# Redesigning an antibody Fv against a phage transcription factor

The target is a transcription factor from an unclassified Tsarbombavirus.

Target sequence: MAKTGWENYDLETEMSKCNTAQLLMLFKREDDKYSAECGKFVQLHAHLTDAGKAEMEAKCKSLDEGRQRIALRIAELLTKTK

Starting antibody, heavy and light variable domains, each numbered sequentially from its first residue: VH: QVQLQESGAEVMKPGASVKISCKATGYNFNVYDMEWMKQRPGGGLEYIGEIFPATGTAYYNEKFKGKATFTADTSSNTAYMQLSSLTSEDSAVYYCARTLGAESYWGQGTTLTVSS VL: DIELTQSPATLSVTPGDSVSLSCRASQSVVVFLHWYQQKSHEPPRLLIKYAISLQSGIPSRFSGSGSGTDFTLSINSVETEDFGMYFCGQEFGFPFTFGGGTKLEIK

Modelled complex:
């Protein structure tokens, strides 16, 4: 599949450079993107072609998975020392 | 209210470097990407790239790799773009912007003139 | 890079006319196409996001349509405050790119 501009981000590499406080800020960034973009998808859904729906769905899924990955990394860091 | 305030106009000689600043107020600077744009005389807009202030991670348009370098100072809520090895092709208005997400905010623009 | 071609380059009209501005992409950008207005000595102002979504505070005489490669910005009954430059921009492919602009000027 062709990459989109929003898929150009290398989230895993960004996360690997972060301490816990920076991961929280990164989570906030991705959560705000998710809320904004997926709110727009809801508004646009009836006006999209099947291809447009598929691309918006892929974007929403990618953002949601990114948020979940960051949350998991935070949990790993907070539980690691015992 | 969100405001992006850029540094003042610059007149530079070829071969020099310049650092343009963008001070953000009215929102949490650390958690939104800051974008940089170039606008040539005649109206053409080009996306240079972006930086995430909390981590300093930057993404560059390949055309501007080696030309532009982004930094951010989270203690002063200020983003910076350095342009190196200036030529007349670098003469333009430069904008910082926050356009990803629901709202669009732009600095007032910094005019750079490079003349020999 | 995805090229955006705007036409016409200049559009001369009188207030009250209705107009359409075209933006064509060199490859599909699905709906990730935005419209901006820019007046002299000002930064761009977002009018429409995702091809059709009118931004808060933008008059309802502005509307957008299209998907894929062909997009249109429409202005019903142009007002004197509408004269200036109009750009399309895409955020589907990296790097993000802009069209060359359409100048809307008074006849």
């Amino acid at each position: 599949m062709a990459k989109t501009g929003w898929e150009n981000y290398d989230l895993e590499t960004e996360m690997s450079k972060c301490n816990t406080a920076q991961l929280l800020m990164l989570f906030k960034r991705e959560d705000d993107k998710y809320s904004a973009e997926c709110g727009k998808f809801v508004q646009l859904h009836a006006h999209l072609t099947d291809a447009g729906k598929a691309e918006m769905e892929a974007k929403c899924k990618s953002l949601d998975e990114g948020r979940q990955r960051i949350a998991l990394r935070i949990a790993e860091l907070l539980t690691k020392t015992k | 209210q969100v405001q992006l305030q850029e540094s003042g106009a610059e007149v530079m000689k070829p071969g020099a470097s310049v650092k343009i600043s963008c001070k953000a107020t009215g929102y949490n600077f650390n958690v939104y990407d800051m974008e940089w744009m170039k606008q040539r005389p005649g109206g053409g807009l080009e996306y240079i790239g972006e930086i995430f202030p909390a981590t300093g991670t930057a993404y560059y348009n390949e055309k501007f790799k080696g030309k532009a370098t982004f930094t951010a100072d989270t203690s002063s809520n200020t983003a910076y773009m350095q342009l190196s090895s200036l030529t007349s092709e670098d003469s333009a208005v430069y904008y910082c912007a926050r356009t990803l997400g629901a709202e669009s905010y732009w600095g007032q623009g910094t005019t750079l003139t490079v003349s020999s | 890079d995805i090229e955006l071609t705007q036409s016409p380059a200049t559009l001369s009209v009188t207030p009250g006319d209705s107009v359409s501005l075209s933006c064509r992409a060199s490859q599909s950008v699905v709906v990730f196409l935005h419209w901006y207005q820019q007046k002299s000595h000002e930064p761009p102002r977002l009018l429409i996001k995702y091809a059709i979504s009118l931004q808060s505070g933008i008059p309802s005489r502005f509307s957008g349509s299209g998907s894929g490669t062909d997009f249109t910005l429409s202005i019903n009954s142009v007002e004197t405050e509408d004269f200036g430059m109009y750009f399309c921009g895409q955020e589907f492919g990296f790097p993000f790119t802009f069209g060359g602009g359409t100048k809307l000027e008074i006849k």

Every structure and every binding effect described here was computed by a model; none was measured in an experiment.

## Trial 1: CDR-H1 and CDR-L2

For the variant with heavy-chain Val31→Ile and light-chain Tyr50→His, binding to the target probably persisted unchanged, so the starting design remained the parent sequence. Heavy-chain Ile31 kept the packing of Val31 against target Met25 and Lys28, as one aliphatic side chain replacing another plausibly would. Light-chain Tyr50 had hydrogen-bonded to target Glu37 and packed on Glu37, Lys40 and Leu44. His50 kept the hydrogen bond but packed only on Leu44. Heavy-chain Asn30 also lost its packing on Met25.

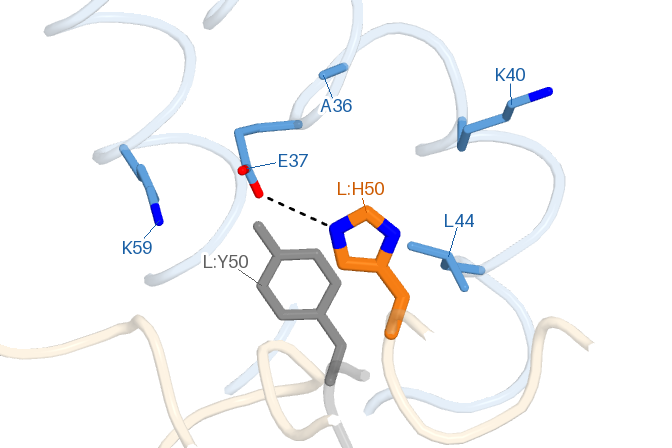
Light-chain Tyr50→His near target Ala36, Glu37, Lys40, Leu44 and Lys59, with the old side chain gray, the new one orange and the target blue. These views use one predicted model apiece and draw its polar contacts as dashes; the discussion ignores those that don't recur across predictions.

## Trial 2: CDR-H2 and CDR-L1

Affinity annotation (heavy-chain Thr55→Gln, light-chain Val31→Thr and Phe32→Tyr): a large predicted decline from the parent sequence, which was kept. In the parent, heavy-chain Thr55 only grazed target Glu14, Cys18 and Gln22, while light-chain Val31 packed on Leu48 and Phe32 on Met56 and Lys59. The variant could not be placed reliably, so its contacts are unknown. Adding hydroxyl groups at two greasy light-chain positions may have hurt, but the three substitutions cannot be separated.

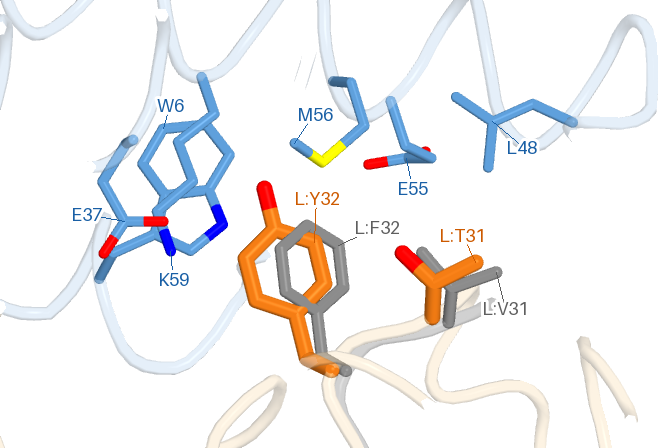
Light-chain Phe32→Tyr and Val31→Thr, laid onto the parent's pose, near target Trp6, Glu37, Leu48, Glu55, Met56 and Lys59.

## Trial 3: CDR-H1, CDR-L1 and CDR-L3

Heavy-chain Asn30→Asp, light-chain Phe32→Trp and light-chain Phe94→Arg together made a probably neutral change by prediction, and the parent sequence stood. Light-chain Trp32 kept the packing on target Met56 and Lys59 and added packing and a hydrogen bond to Glu37. Arg94 exchanged packing on Gly5 and Asn8 for Asn8 alone, with a backbone hydrogen bond there, but lay near the like-charged target Lys33. Heavy-chain Asp30 only brushed Met25, Glu50 lost its contacts with Tyr9, and Tyr59 shifted its packing from Tyr9 to Asn8. Gains on Glu37 may have offset these losses.

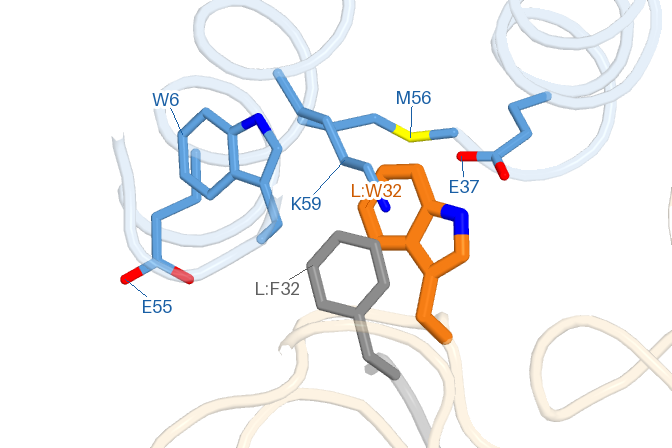
Light-chain Phe32→Trp near target Trp6, Glu37, Glu55, Met56 and Lys59.

## Trial 4: CDR-L3

With light-chain Phe94→Leu and Phe96→Leu, the binder's engagement with the target was predicted to be preserved, at about the parent's level; the parent sequence did not change. Leu94 packed on target Gly5 and Trp6 where Phe94 had packed on Gly5 and Asn8, so a smaller hydrophobic side chain apparently sufficed. Residue 96 had no steady target contact before or after. Elsewhere, heavy-chain Thr55 gained a hydrogen bond to Glu14 and light-chain Val30 packed on Met56, while heavy-chain Glu50 lost Tyr9 and Tyr59 lost its hydrogen bond to the backbone of Asp10.

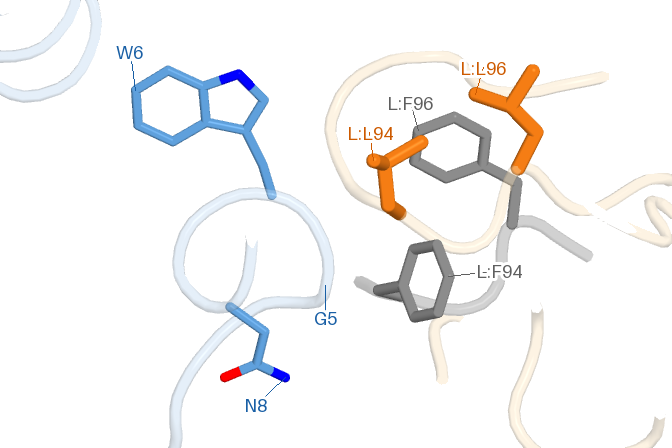
Light-chain Phe94→Leu and Phe96→Leu near target Gly5, Trp6 and Asn8.

## Trial 5: CDR-H2, CDR-L1 and CDR-L2

For the variant with heavy-chain Ala54→Ile, light-chain Val30→Thr and light-chain Ser53→Arg, binding to the target probably deteriorated, and by a wide margin, so the parent sequence was retained. Heavy-chain Ala54 had made a backbone hydrogen bond to target Gln22 and packed on Met25. Light-chain Val30 had packed on Gly52 and Glu55, and Ser53 had only skimmed Lys40 and Leu44. No trustworthy model of the variant emerged. The bulk of isoleucine in place of alanine is one plausible cause, though not an isolated one.

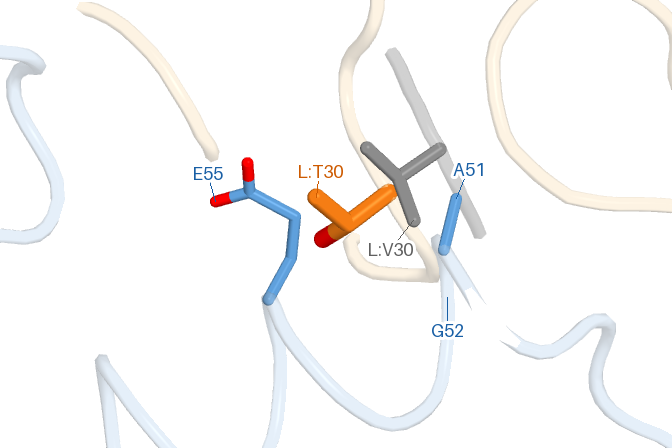
Light-chain Val30→Thr near target Ala51, Gly52 and Glu55.

## Trial 6: CDR-H1 and CDR-H2

Affinity annotation (heavy-chain Val31→Asp and Tyr59→Asn): a steep predicted decline from the parent sequence, which stayed in place. Val31 had packed on target Met25 and Lys28. Tyr59 had packed on Tyr9 and hydrogen-bonded to the backbone of Asp10. The variant's placement was too uncertain to show what replaced these contacts. Asparagine lacks the aromatic ring that packed on Tyr9, which may have contributed, but the share of each substitution is unresolved.

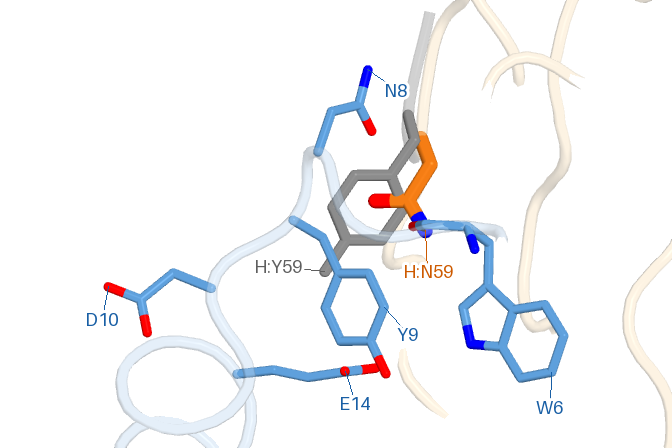
Heavy-chain Tyr59→Asn near target Trp6, Asn8, Tyr9, Asp10 and Glu14.

## Trial 7: CDR-H1, CDR-H2 and CDR-L3

Heavy-chain Val31→Asp and Phe52→Ser, joined by light-chain Phe94→Tyr, gave what was probably a much worse binder, according to the model; the parent sequence carried on. Heavy-chain Phe52 had packed on target Met25, Leu26 and Arg29, next to the contacts of Val31 with Met25 and Lys28. Light-chain Phe94 had packed on Gly5 and Asn8. The new contacts could not be modelled with confidence. Serine is too small and polar to replace a phenylalanine's hydrophobic packing, a likely but unproven contributor.

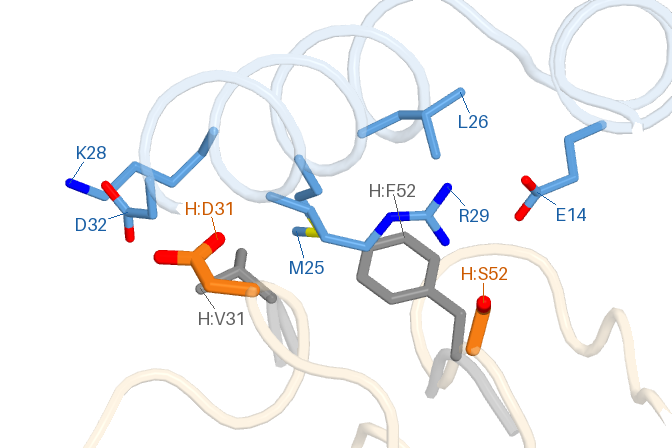
Heavy-chain Phe52→Ser and Val31→Asp, laid onto the parent's pose, near target Glu14, Met25, Leu26, Lys28, Arg29 and Asp32.

## Trial 8: CDR-H1 and CDR-L1

With heavy-chain Asp33→Tyr, light-chain Val31→Lys and light-chain Phe32→Gly, the binder's engagement with the target was predicted to be severely impaired, and the parent sequence was unchanged. Heavy-chain Asp33 had formed salt bridges with target Arg29 and Lys33, and tyrosine carries no negative charge with which to keep them. On the light chain, Val31 had packed on Leu48 and Phe32 on Met56 and Lys59. The variant's pose was unreliable, and the three effects remain entangled.

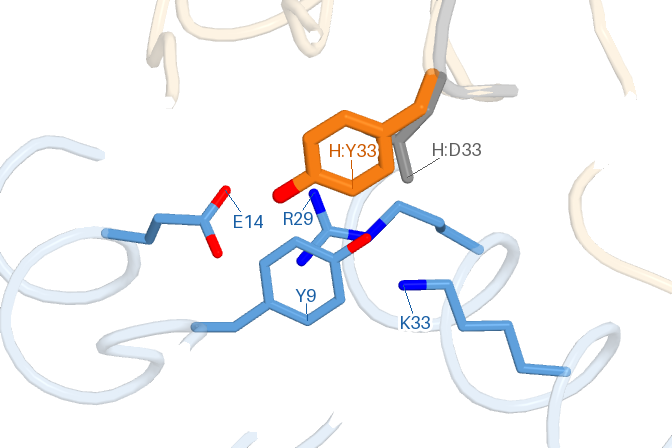
Heavy-chain Asp33→Tyr, laid onto the parent's pose, near target Tyr9, Glu14, Arg29 and Lys33.

## Trial 9: CDR-H2, CDR-L2 and CDR-L3

For the variant with heavy-chain Glu50→Arg, light-chain Tyr50→Val and light-chain Phe94→Met, binding to the target probably held steady, and the parent sequence was kept. Heavy-chain Arg50 lost the hydrogen bond and packing of Glu50 on target Tyr9. Light-chain Val50 lost every steady contact of Tyr50 with Glu37, Lys40 and Leu44, and Met94 packed only on Gly5. Heavy-chain Tyr59 also let go of Tyr9 and Asp10. New packing by heavy-chain Tyr32 on Asp32 and Thr55 on Gln22 seems modest compensation, so the contacts do not explain the neutral prediction.

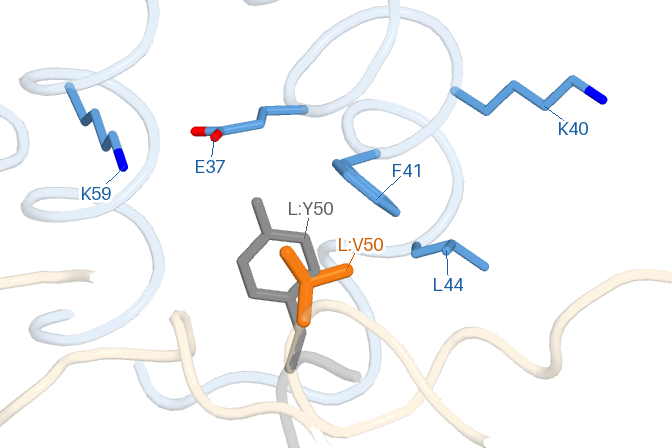
Light-chain Tyr50→Val near target Glu37, Lys40, Phe41, Leu44 and Lys59.

## Trial 10: CDR-H2 and CDR-L2

Affinity annotation (heavy-chain Thr57→Tyr and light-chain Tyr50→Phe): a predicted improvement over the parent sequence, and both substitutions were carried forward. Heavy-chain Thr57 had packed only on target Glu14; Tyr57 packed on Tyr9, Thr13 and Glu14, as its larger aromatic side chain might allow. Light-chain Phe50 kept packing on Glu37 but lost the hydrogen bond and the contacts with Lys40 and Leu44. Heavy-chain Thr55 gained a hydrogen bond to Glu14 and packing on Cys18, and light-chain Phe94 a backbone hydrogen bond to Asn8. Heavy-chain Asn30 lost Met25, and Glu50 lost Tyr9.

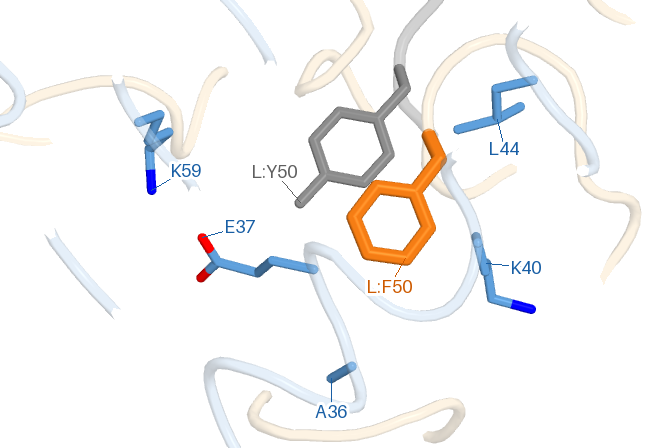
Light-chain Tyr50→Phe near target Ala36, Glu37, Lys40, Leu44 and Lys59.

## Trial 11: CDR-H2 and CDR-L1

Heavy-chain Ala54→Leu with light-chain Ser28→Tyr was probably a far worse binder in the model's estimate, so the parent sequence from trial 10 was kept. Ala54 had combined a backbone hydrogen bond to target Gln22 with packing on Met25, and light-chain Ser28 had hydrogen-bonded to Glu55. The variant gave no dependable interface to compare. Both replacements are much larger than the originals, so crowding is a reasonable suspicion at either position.

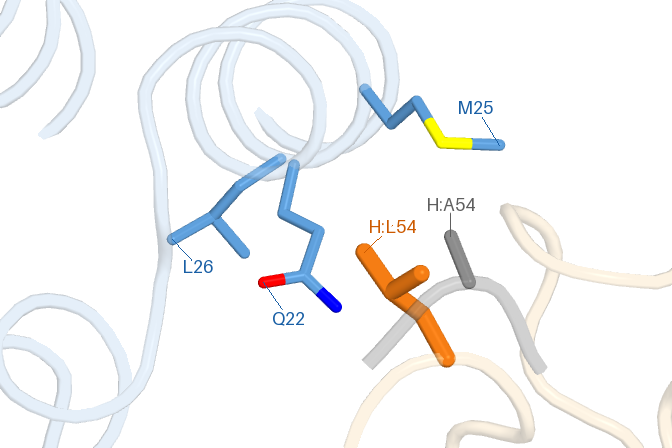
Heavy-chain Ala54→Leu near target Gln22, Met25 and Leu26.

## Trial 12: CDR-H1, CDR-H3 and CDR-L2

With heavy-chain Val31→Glu and Leu100→Ile, plus light-chain Phe50→Tyr, the binder's engagement with the target was predicted to be enhanced, and all three substitutions entered the parent sequence. Heavy-chain Glu31 kept the packing on target Met25 and Lys28 and added a salt bridge with Lys28, a natural match of opposite charges. Ile100 preserved packing on Lys33. Light-chain Tyr50 packed on Lys40 rather than Glu37, and Ile52 lost His47. The salt bridge is the clearest gain, but no variant isolated it.

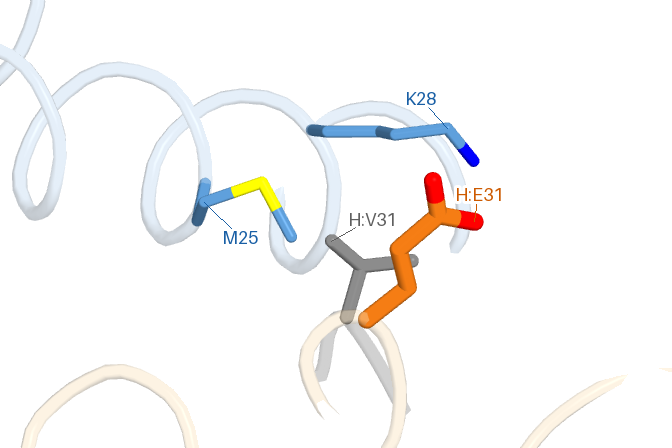
Heavy-chain Val31→Glu near target Met25 and Lys28.

## Trial 13: CDR-H2 and CDR-L1

For the variant with heavy-chain Tyr57→Asn and light-chain Ser28→Gln, predicted binding to the target probably stayed the same, and the parent sequence was not replaced. Asn57 kept packing on target Glu14 but lost Tyr9 and Thr13. Gln28 lost the hydrogen bond to Glu55, merely skirting Thr49, Ala51, Gly52 and Glu55. Heavy-chain Thr55 moved its packing from Glu14 to Gln22, and light-chain Phe92 and Phe94 lost backbone hydrogen bonds to Lys59 and Asn8. Heavy-chain Glu50 regained its hydrogen bond and packing on Tyr9, which may have offset part of this.

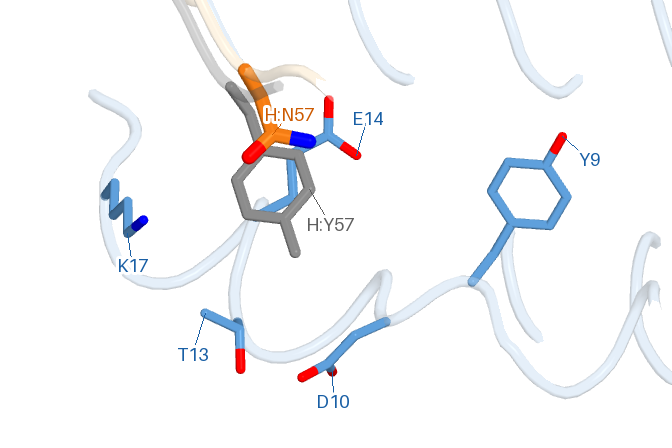
Heavy-chain Tyr57→Asn near target Tyr9, Asp10, Thr13, Glu14 and Lys17.

## Trial 14: CDR-H2, CDR-H3 and CDR-L3

Affinity annotation (heavy-chain Phe52→Trp and Ile100→Val, light-chain Phe92→Ile): a large predicted decline from the parent sequence, which was retained. Heavy-chain Phe52 had packed on target Met25, Leu26 and Arg29, and Ile100 on Lys33. Light-chain Phe92 had packed on Lys59 and made a backbone hydrogen bond to it. The model could not settle the variant's pose. Tryptophan may be too large for the Phe52 site, but the other two changes could equally be responsible.

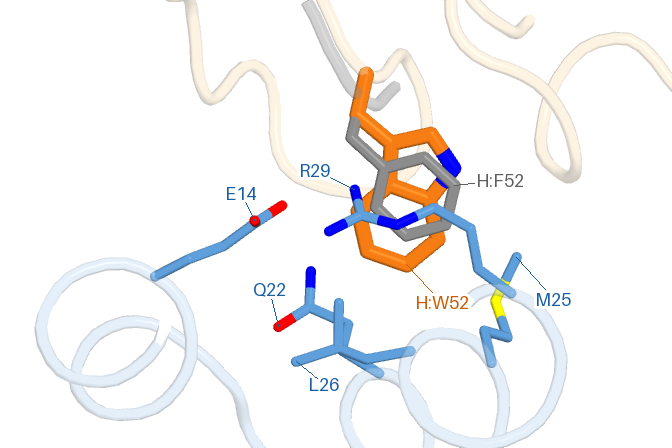
Heavy-chain Phe52→Trp near target Glu14, Gln22, Met25, Leu26 and Arg29.

## Trial 15: CDR-L2 and CDR-L3

Light-chain Gln55→Glu, Glu91→Asn and Gly93→Asn together were probably a better binder, by prediction, and all three were carried forward. Asn93 hydrogen-bonded to and packed on target Glu7, where Gly93 had only touched Gly5; its polar side chain offers what glycine lacks. Residue 55 had no steady contact before or after, and residue 91 went from grazing Lys59 to grazing Trp6 and Glu37. Light-chain Tyr50 gained a hydrogen bond to Glu37, while Phe94 gained packing on Asn8 and lost a backbone-to-backbone hydrogen bond with Gly5.

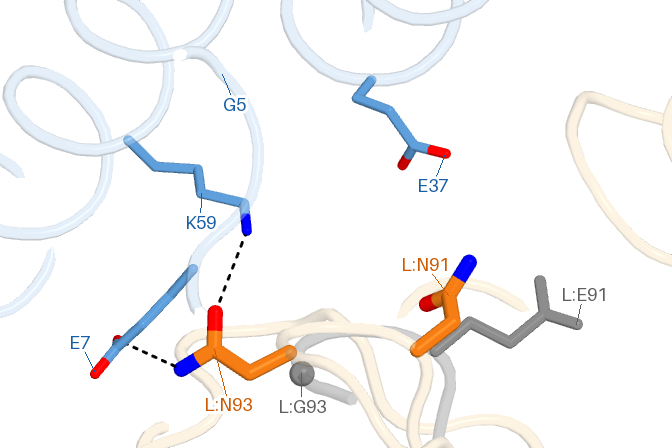
Light-chain Gly93→Asn and Glu91→Asn near target Gly5, Glu7, Glu37 and Lys59.

## Trial 16: CDR-H1, CDR-H2 and CDR-L1

With heavy-chain Glu31→Thr and Tyr57→Thr, and light-chain Phe32→Gly, the binder's engagement with the target was predicted to be greatly impaired, leaving the parent sequence from trial 15 in place. Thr31 kept packing on target Met25 but lost Lys28 and its salt bridge. Thr57 kept Glu14 but lost Tyr9 and Thr13. Gly32 lost all packing on Glu37, Met56 and Lys59, as expected without a side chain. Heavy-chain Thr55 also lost Glu14 and Cys18. New packing by heavy-chain Asn30 on Met25 and light-chain Val30 on Gly52 did not make up for this.

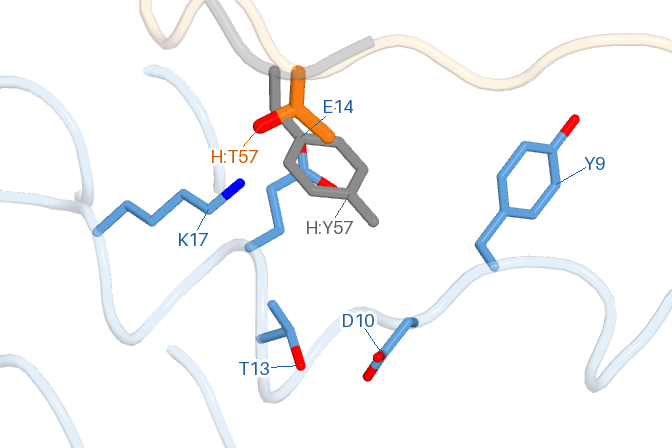
Heavy-chain Tyr57→Thr near target Tyr9, Asp10, Thr13, Glu14 and Lys17.

## Trial 17: CDR-H2 and CDR-L1

For the variant with heavy-chain Tyr57→Phe and light-chain Ser28→Thr, binding to the target probably deteriorated strongly, and the parent sequence was kept. Phe57 still packed on target Thr13 and Glu14 but lost Tyr9. Thr28 only brushed Glu55, without the hydrogen bond of Ser28. Light-chain Gly66 lost a backbone hydrogen bond to His47, and Phe94 its packing on Asn8. These losses point in the predicted direction but do not readily explain so large a drop.

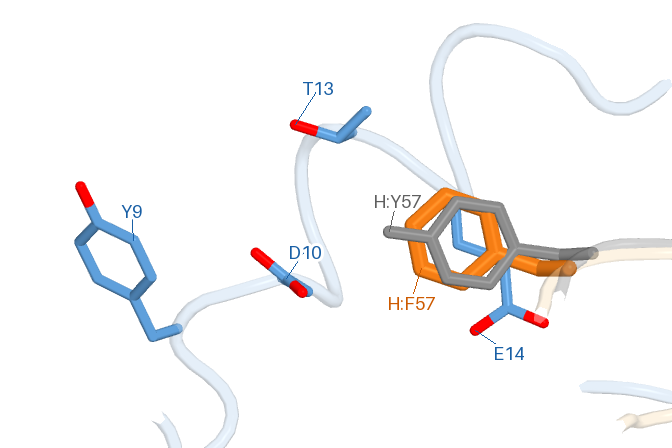
Heavy-chain Tyr57→Phe near target Tyr9, Asp10, Thr13 and Glu14.

## The final design

The design from trial 15 finished as the overall best, predicted to bind far better than the starting antibody.

Final sequence: VH: QVQLQESGAEVMKPGASVKISCKATGYNFNEYDMEWMKQRPGGGLEYIGEIFPATGYAYYNEKFKGKATFTADTSSNTAYMQLSSLTSEDSAVYYCARTIGAESYWGQGTTLTVSS VL: DIELTQSPATLSVTPGDSVSLSCRASQSVVVFLHWYQQKSHEPPRLLIKYAISLESGIPSRFSGSGSGTDFTLSINSVETEDFGMYFCGQNFNFPFTFGGGTKLEIK

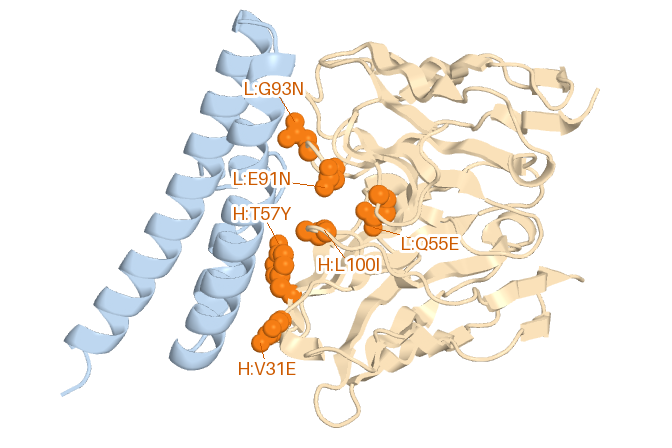
The whole final complex, with the target pale blue, the binder pale orange and the side chains that differ from the start shown as orange spheres.

## What this target wants from a binder

The predictions favor a heavy chain that meets the target's basic patch with acid. Asp33 held salt bridges with target Arg29 and Lys33, and Glu31 added one with Lys28. Aspartate at position 31 appeared only in variants that fared far worse, so the preference is for glutamate specifically, not for any acid. Beside them, Phe52 covered Met25, Leu26 and Arg29; both serine and tryptophan there came with large predicted losses. Position 54 appears to want a small residue, since isoleucine and leucine fared badly, each alongside other changes.

At heavy-chain position 57, tyrosine reached Tyr9, Thr13 and Glu14 and is the favored choice, though asparagine came out about equal in trial 13. Tyr59 is best kept for its packing on Tyr9.

On the light chain, a large aromatic at position 32 looks valuable: tryptophan was tolerated, whereas glycine twice accompanied large losses. Tyrosine there also fared badly, but in company. Hydrophobic residues are the safer choice at positions 30 and 31, as is phenylalanine at 92. Ser28 and Asn93 offer polar contacts with Glu55 and Glu7. Positions 50 and 94 accepted varied side chains, so they are more forgiving places to explore.

The things to avoid, then, are bulk at heavy-chain position 54, loss of acid at position 33, and polar or missing side chains where the light chain packs. Nearly all these lessons come from combined substitutions, so each remains a modelled tendency worth testing singly.